# Designing a minibinder against a bacterial pyridoxamine 5'-phosphate oxidase family protein

The target is a bacterial protein of the pyridoxamine 5'-phosphate oxidase family.

Target sequence: MMNLENYFTETKGTGIIASANREGEVNTAIFSRPHIAADGTMVFIMGDNRTHANLQANPHASFLFMEAAPGYRGSRFYLTKIAEEENDELVRELCRRCKEVNNPDSMRKRYVVYFYINKQLPLIGTEE

Starting minibinder, 89 residues: GLRLIELEKFEAKSEKELEKKVKKVIKKLKKKGFKGDESYFNFEENGNQPIPKLEKFEGGFENHVIIAVKYNKKKKKYEVLVRLYLNED

Here is the predicted structure of the unmutated complex.
Amino acid sequence: MMNLENYFTETKGTGIIASANREGEVNTAIFSRPHIAADGTMVFIMGDNRTHANLQANPHASFLFMEAAPGYRGSRFYLTKIAEEENDELVRELCRRCKEVNNPDSMRKRYVVYFYINKQLPLIGTEE
Amino acid sequence: GLRLIELEKFEAKSEKELEKKVKKVIKKLKKKGFKGDESYFNFEENGNQPIPKLEKFEGGFENHVIIAVKYNKKKKKYEVLVRLYLNED
């Protein structure tokens, strides 16, 4: 069994969250590596963006993580949003990796968003 | 706001004991109105351990309980954390 917090702390790569609105219109966006809480939930910091807006109406998401190494290594995660909060102290505490393209301006609202991990699959492969 | 509340924390020495204790927690939560999948807790799936999640819609909020299980190799025991994600006005 993989320790995901150590994995995301030690492994560089590109992360993409796929989300959809109530009608099923899909969006993808780049996110920094998440944190993993003690209960195994996956935690992202999000600004006031389309991903966050989609998740207000549709809690389902997918997170694709491709390692910064040859060979298409990484994982796909099926996610369900279970909670969120505005918590500036926690954002600062977690935000070592949140200087990403998505929200460079610190004046914007930031949310701590908690996801239950429904399933983890390898990046390359088919579920049979 | 959101509060993260530790409802229970316990250990189990075997898969059988773990299943028994987790089922009791699920039953207690269902009596309090939480709903969720009672499907078994299975270590045999692809290294991804199913973690029971229950939810309850109350007062305009959906609140979730996560029953997180981890095997501690040093202690040779399962460790369980039951955490409530509670929304309040």

Nothing here has been measured: every structure and every effect on binding is a model's prediction.

## Strands 4 and 5 around target D39

The first design carries A68G, which is computed to bind better than the starting sequence. In the binder's strand 4, A68 rests against target D39, whereas glycine only grazes it. Elsewhere, binder I51 picks up target G40, and binder K53 lets go of target I82. Removing the methyl group may give the loop carrying D39 room to settle, though that is an inference. This design becomes the parent, the one on which the next substitutions are made and against which they are judged.

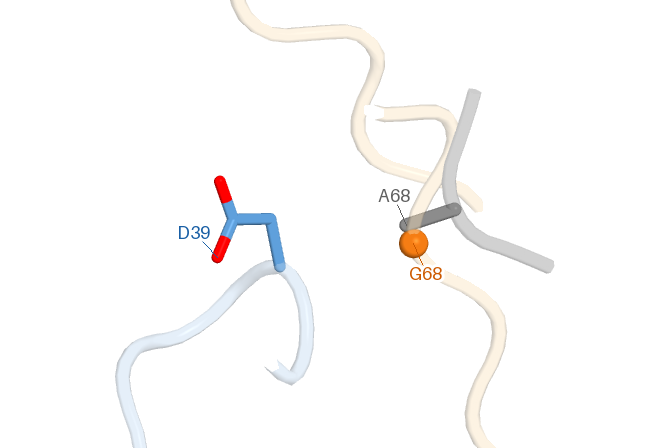
A68G beside target D39, with the old side chain in gray, the new one in orange and target residues in blue. Throughout, dashed lines are the polar contacts of just the one model drawn; the text counts only contacts that most of the models share.

With L81Q, predicted binding comes out weaker than for the parent. The leucine, in strand 5, lies against target A38 and D39. Glutamine keeps the A38 contact but trades the packing against D39 for a hydrogen bond to its backbone. That bond apparently does not repay the loss of a nonpolar surface fitted to this loop, so leucine stays.

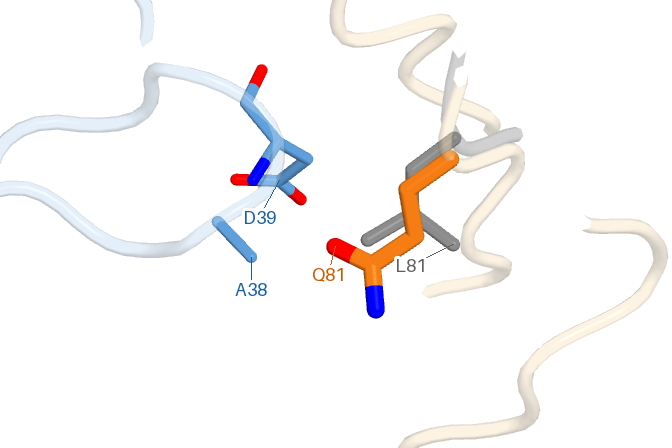
L81Q with target A38 and D39.

Now take R83M, which is predicted to hurt binding severely. Binder R83, further along strand 5, leans on target D39 and forms a salt bridge with it. Methionine is long and flexible but uncharged, and with it the model cannot place the binder reliably. There are no new contacts to read, but leaving the carboxylate without its partner is a plausible cause.

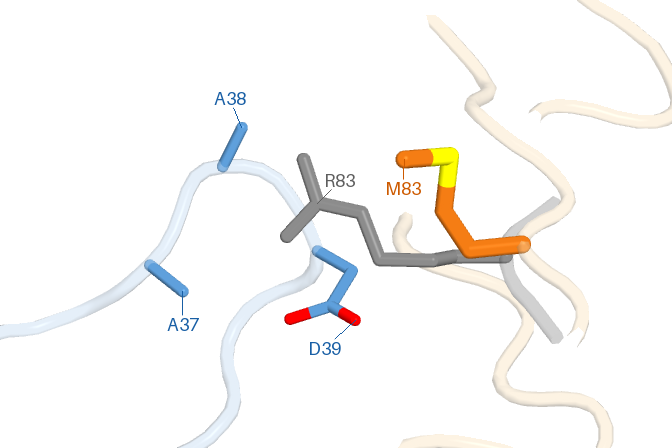
R83M laid onto the parent's pose, with target A37, A38 and D39.

R83K likely disfavors complex formation, also by a large margin. Lysine keeps the positive charge, yet again no dependable binding mode emerges, so charge alone does not account for the arginine's role. I suspect target D39 needs the reach and flat, branched hydrogen-bonding geometry of the guanidinium group. The parent keeps R83.

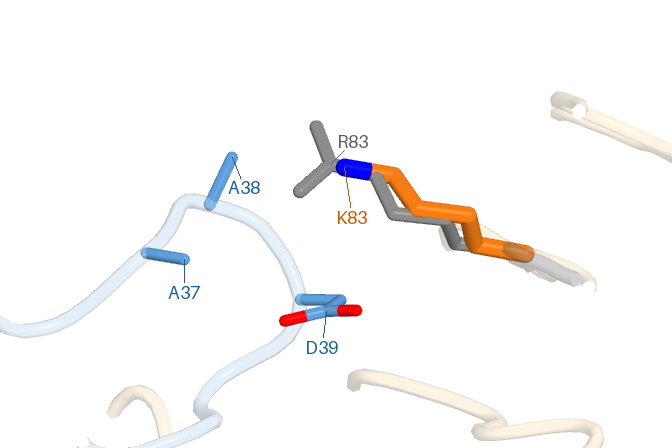
R83K with target A37, A38 and D39.

## Strand 3 and the loops before it

For P52A, predicted affinity improves. The proline in strand 3 has no consistent contact with the target, while the alanine makes a backbone hydrogen bond to target Y116. The binder shifts as well. Its I51 gives up its own backbone bond to Y116 and its packing against G40 and Y116, and binder P50 takes over that packing. Binder S39 also gains a hydrogen bond to Y116.

Proline lacks an amide hydrogen and restricts the backbone, so replacing it probably lets the strand meet the target in a more favorable alignment. P52A joins A68G in the parent.

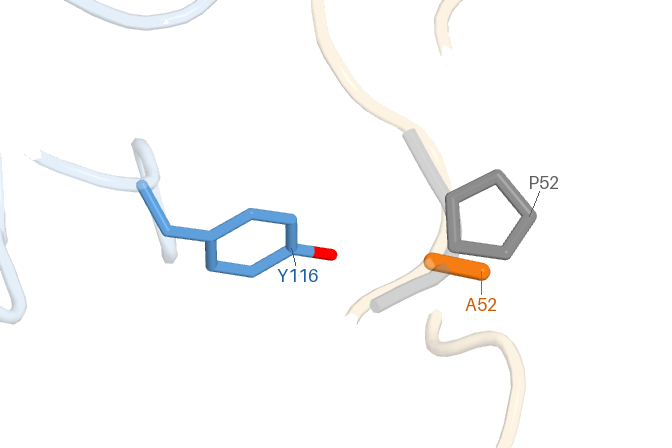
P52A with target Y116.

N46E has essentially no effect on predicted binding. This loop asparagine brushes target N3, and the glutamate brushes M1 and M2 instead, while binder N48 comes to rest on target A38. Such glancing contacts with the end of the target chain seem to count for little, and the substitution is not kept.

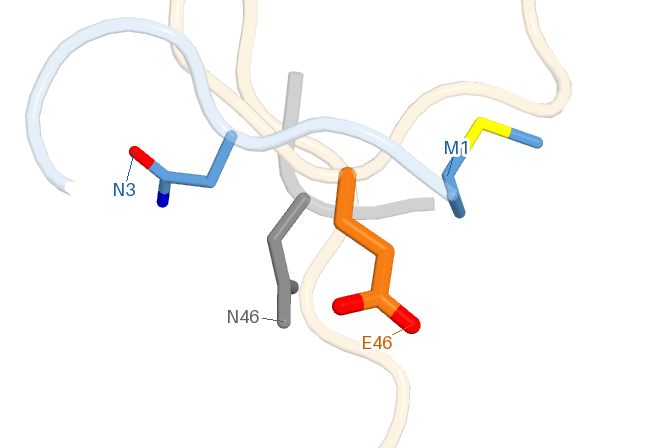
N46E near target M1 and N3.

The calculation for E38D is likewise level with the parent. Neither acid at this position in binder strand 2 engages the target consistently. The neighboring binder S39 loses its hydrogen bond to target Y116 at no evident cost, which suggests that this bond is dispensable. The parent is unchanged.

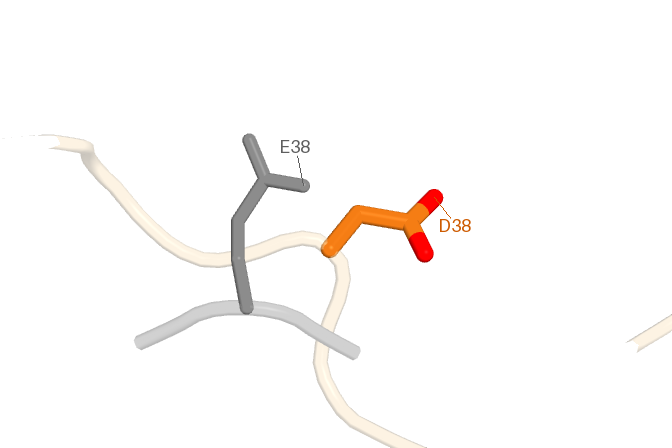
E38D, with no target residue close enough to be drawn.

With N48P, modelled binding is stronger than the parent's. The loop asparagine only skims target N3, E5, I36, A37 and G40, whereas proline settles against A38. The preceding stretch of the binder also engages the target's N-terminus: E44 makes a main-chain hydrogen bond with target M2, and E45 lies against target N3 and bonds to the backbone of target L4.

The ring probably offers A38 a compact nonpolar partner while holding the loop in a useful shape. A restriction that seemed a liability in the strand at 52 can therefore be an asset in a loop. The parent now carries A68G, P52A and N48P.

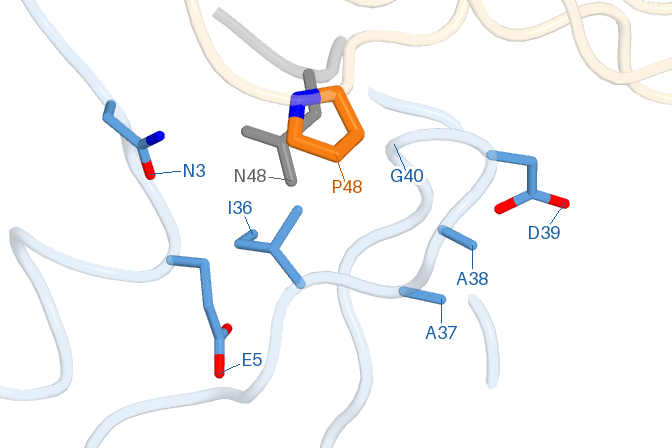
N48P among target N3, E5 and the stretch from I36 to G40.

## Target A38 to G40 and the N-terminus

L81Y is predicted to hurt binding. Tyrosine still meets target A38 but loses the leucine's packing against D39. Farther away, binder A52 loses its backbone bond to target Y116, and binder E45 comes off target L4. The larger, rigid ring may nudge the binder out of position. Both glutamine and tyrosine give up the snug fit to D39, which points to shape as a reason for keeping leucine.

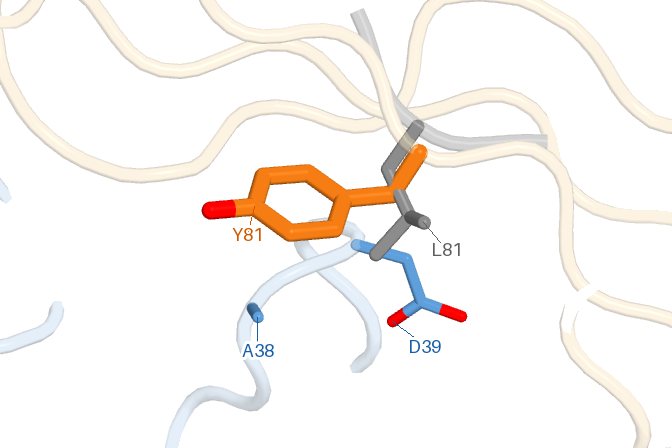
L81Y with target A38 and D39.

N46W likely leaves complex formation unaffected. In the present parent, binder N46 lies against target M1 and shares a main-chain hydrogen bond with M2, and tryptophan does just the same. A backbone bond needs no particular side chain, and the extra aromatic surface finds no new partner. Asparagine stays.

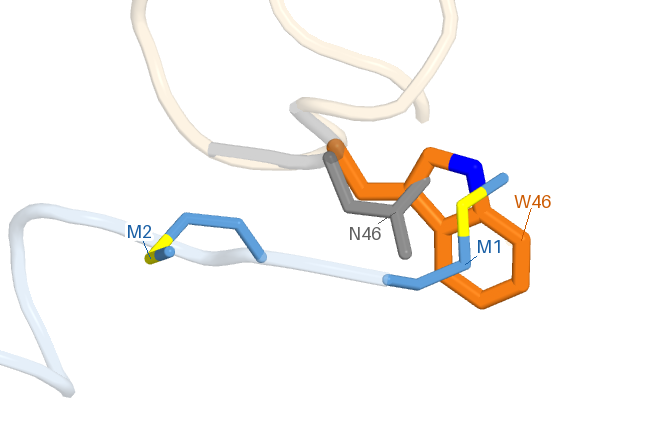
N46W with target M1 and M2.

Predicted affinity worsens with P50K. Binder P50, in strand 3, nestles against target G40, Y116 and I117, while lysine holds no lasting contact with the target. Binder E44 and E45 also lose their hydrogen bonds to the target's N-terminus, and E45 its packing against N3. A long, charged side chain seems poorly suited to this close, largely nonpolar spot, and the design is set aside.

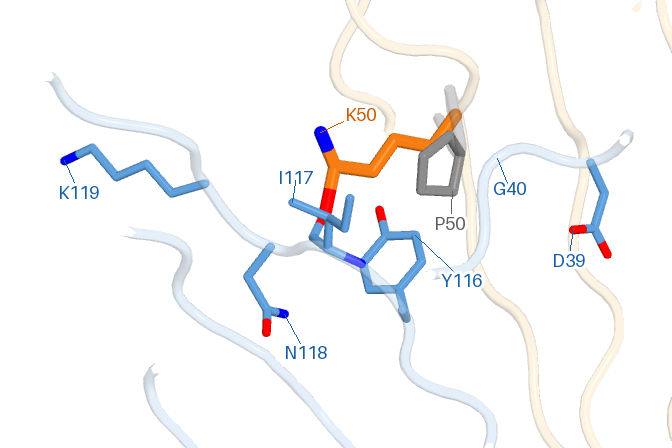
P50K with target D39, G40 and Y116 through K119.

## Strand 1, strand 5 and the rim of the interface

L2R sharply weakens predicted binding. In binder strand 1, L2 covers target A83, E85 and Y114. One might expect arginine to pair with E85, but it finds no stable partner.

The rest of the interface rearranges too. Binder S39, E44 and E45 lose their hydrogen bonds to target Y116, M2 and L4, respectively. In exchange, binder E45 and N87 bond to the backbones of target N3 and I82, and binder P48 meets target E5. These gains do not compensate, probably because the patch around Y114 needs nonpolar cover. Leucine is retained.

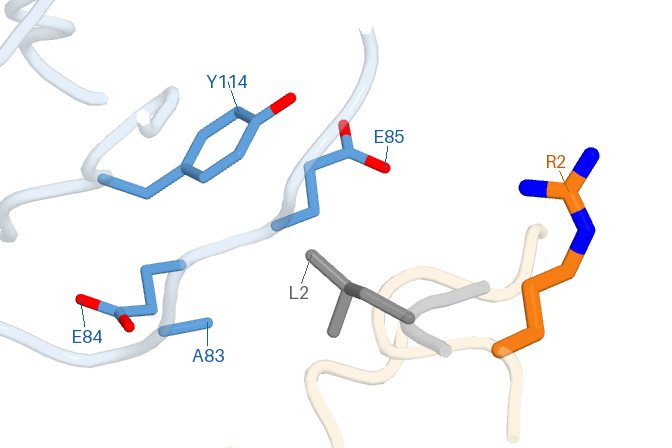
L2R with target A83, E84, E85 and Y114.

N46D is computed to be neutral relative to the parent. Aspartate gives up the asparagine's packing against target M1 and its main-chain bond with M2, and makes only passing contact with M2 and N3. With glutamate, tryptophan and aspartate all tolerated, binder position 46 appears to contribute little. N46D is not carried forward.

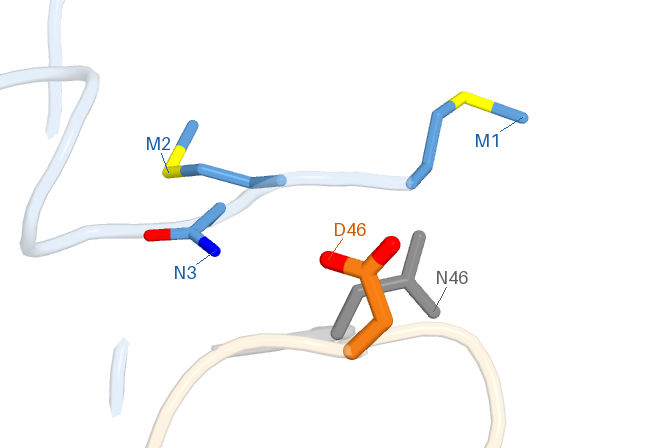
N46D near target M1, M2 and N3.

With Y85D, predicted binding falls far below the parent's. Binder Y85, in strand 5, hydrogen-bonds to target D39 and T41 while its ring lies against target I82, A83 and Y114. With aspartate, the model no longer settles on a trustworthy complex. The substitution removes the ring, shortens the reach and introduces a negative charge near D39. Any of these could matter, and this design cannot separate them. Tyrosine stays.

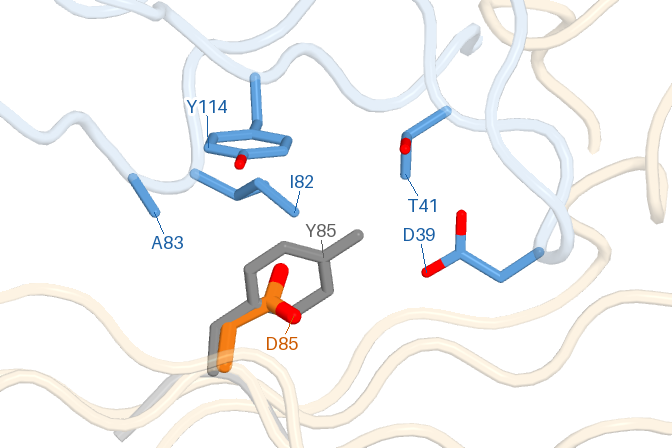
Y85D laid onto the parent's pose, with target D39, T41, I82, A83 and Y114.

Turning to K73E, the model sees no real change in binding. The lysine sits in a binder loop with no regular target contact, and glutamate merely grazes target M1. Reversing a charge this far out on the rim seems immaterial, so the parent stands.

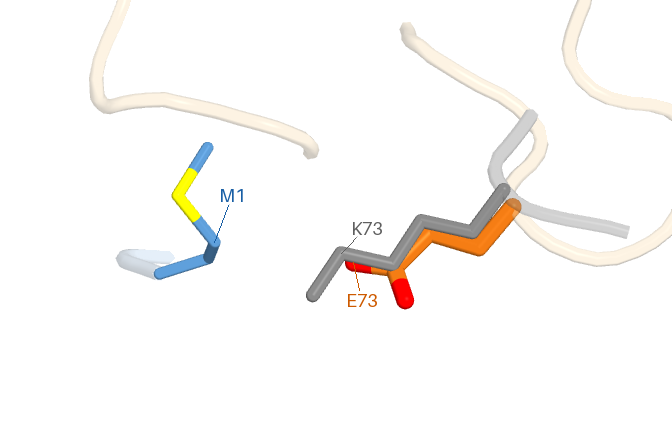
K73E near target M1.

P50A likely leaves complex formation about as favorable as in the parent. Alanine keeps the proline's contacts with target G40 and Y116, drops I117 and adds a main-chain hydrogen bond with target D39. It is not adopted.

Binder E44 and E45 lose the same N-terminal contacts here as with P50K, this time without a net penalty. The lysine's deficit is therefore more plausibly tied to its leaving G40 and Y116, although the alanine's new bond may offset some loss.

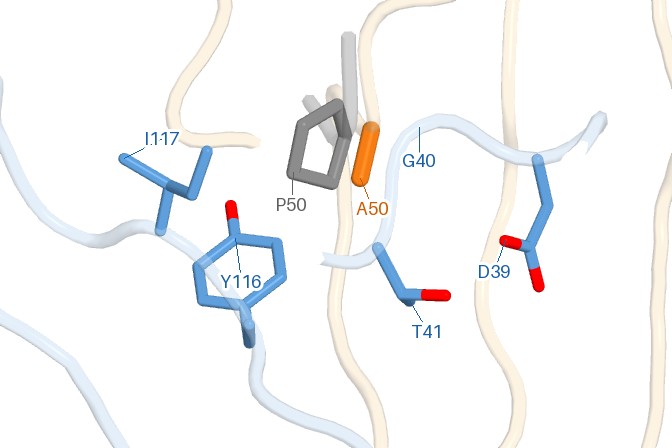
P50A with target D39, G40, T41, Y116 and I117.

## What the target asks of a binder

The best design overall combines A68G, P52A and N48P. It is predicted to bind far better than the starting minibinder, and its interface is modelled with confidence.

Final sequence: GLRLIELEKFEAKSEKELEKKVKKVIKKLKKKGFKGDESYFNFEENGPQPIAKLEKFEGGFENHVIIGVKYNKKKKKYEVLVRLYLNED

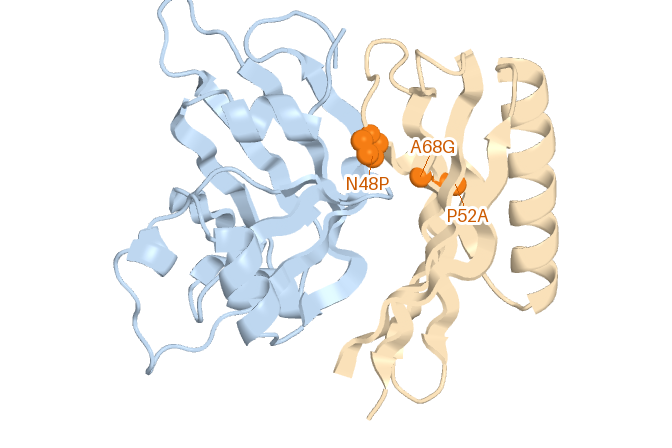
The final complex, with the target in pale blue, the binder in pale orange and the side chains that differ from the start as orange spheres.

The predictions favor a binder organized around target D39 and the adjoining surface of I82, A83, Y114 and Y116. On the binder, they call for arginine at 83 to form the salt bridge with D39, and tyrosine at 85 to combine hydrogen bonds with aromatic packing. Leucine is preferred at 2, over target A83 and Y114, and at 81, against target A38 and D39. Binder L4, K53, H64 and I66 also line this surface, but their preferences are untested.

Around those anchors, the model prefers compact residues: glycine at 68, proline at 48 against target A38, and proline or alanine at 50 against target G40 and Y116. Alanine at 52 leaves the backbone free to bond to Y116. Binder positions 38, 46 and 73 tolerate the substitutions tried but gain nothing from them.

The predictions argue against proline at binder position 52, a long charged side chain at 2 or 50, and glutamine or tyrosine at 81. They also disfavor aspartate at 85, and either methionine or the seemingly conservative lysine at 83. An extra hydrogen bond or a promising nearby charge is no reason to give up a side chain that already fits this surface.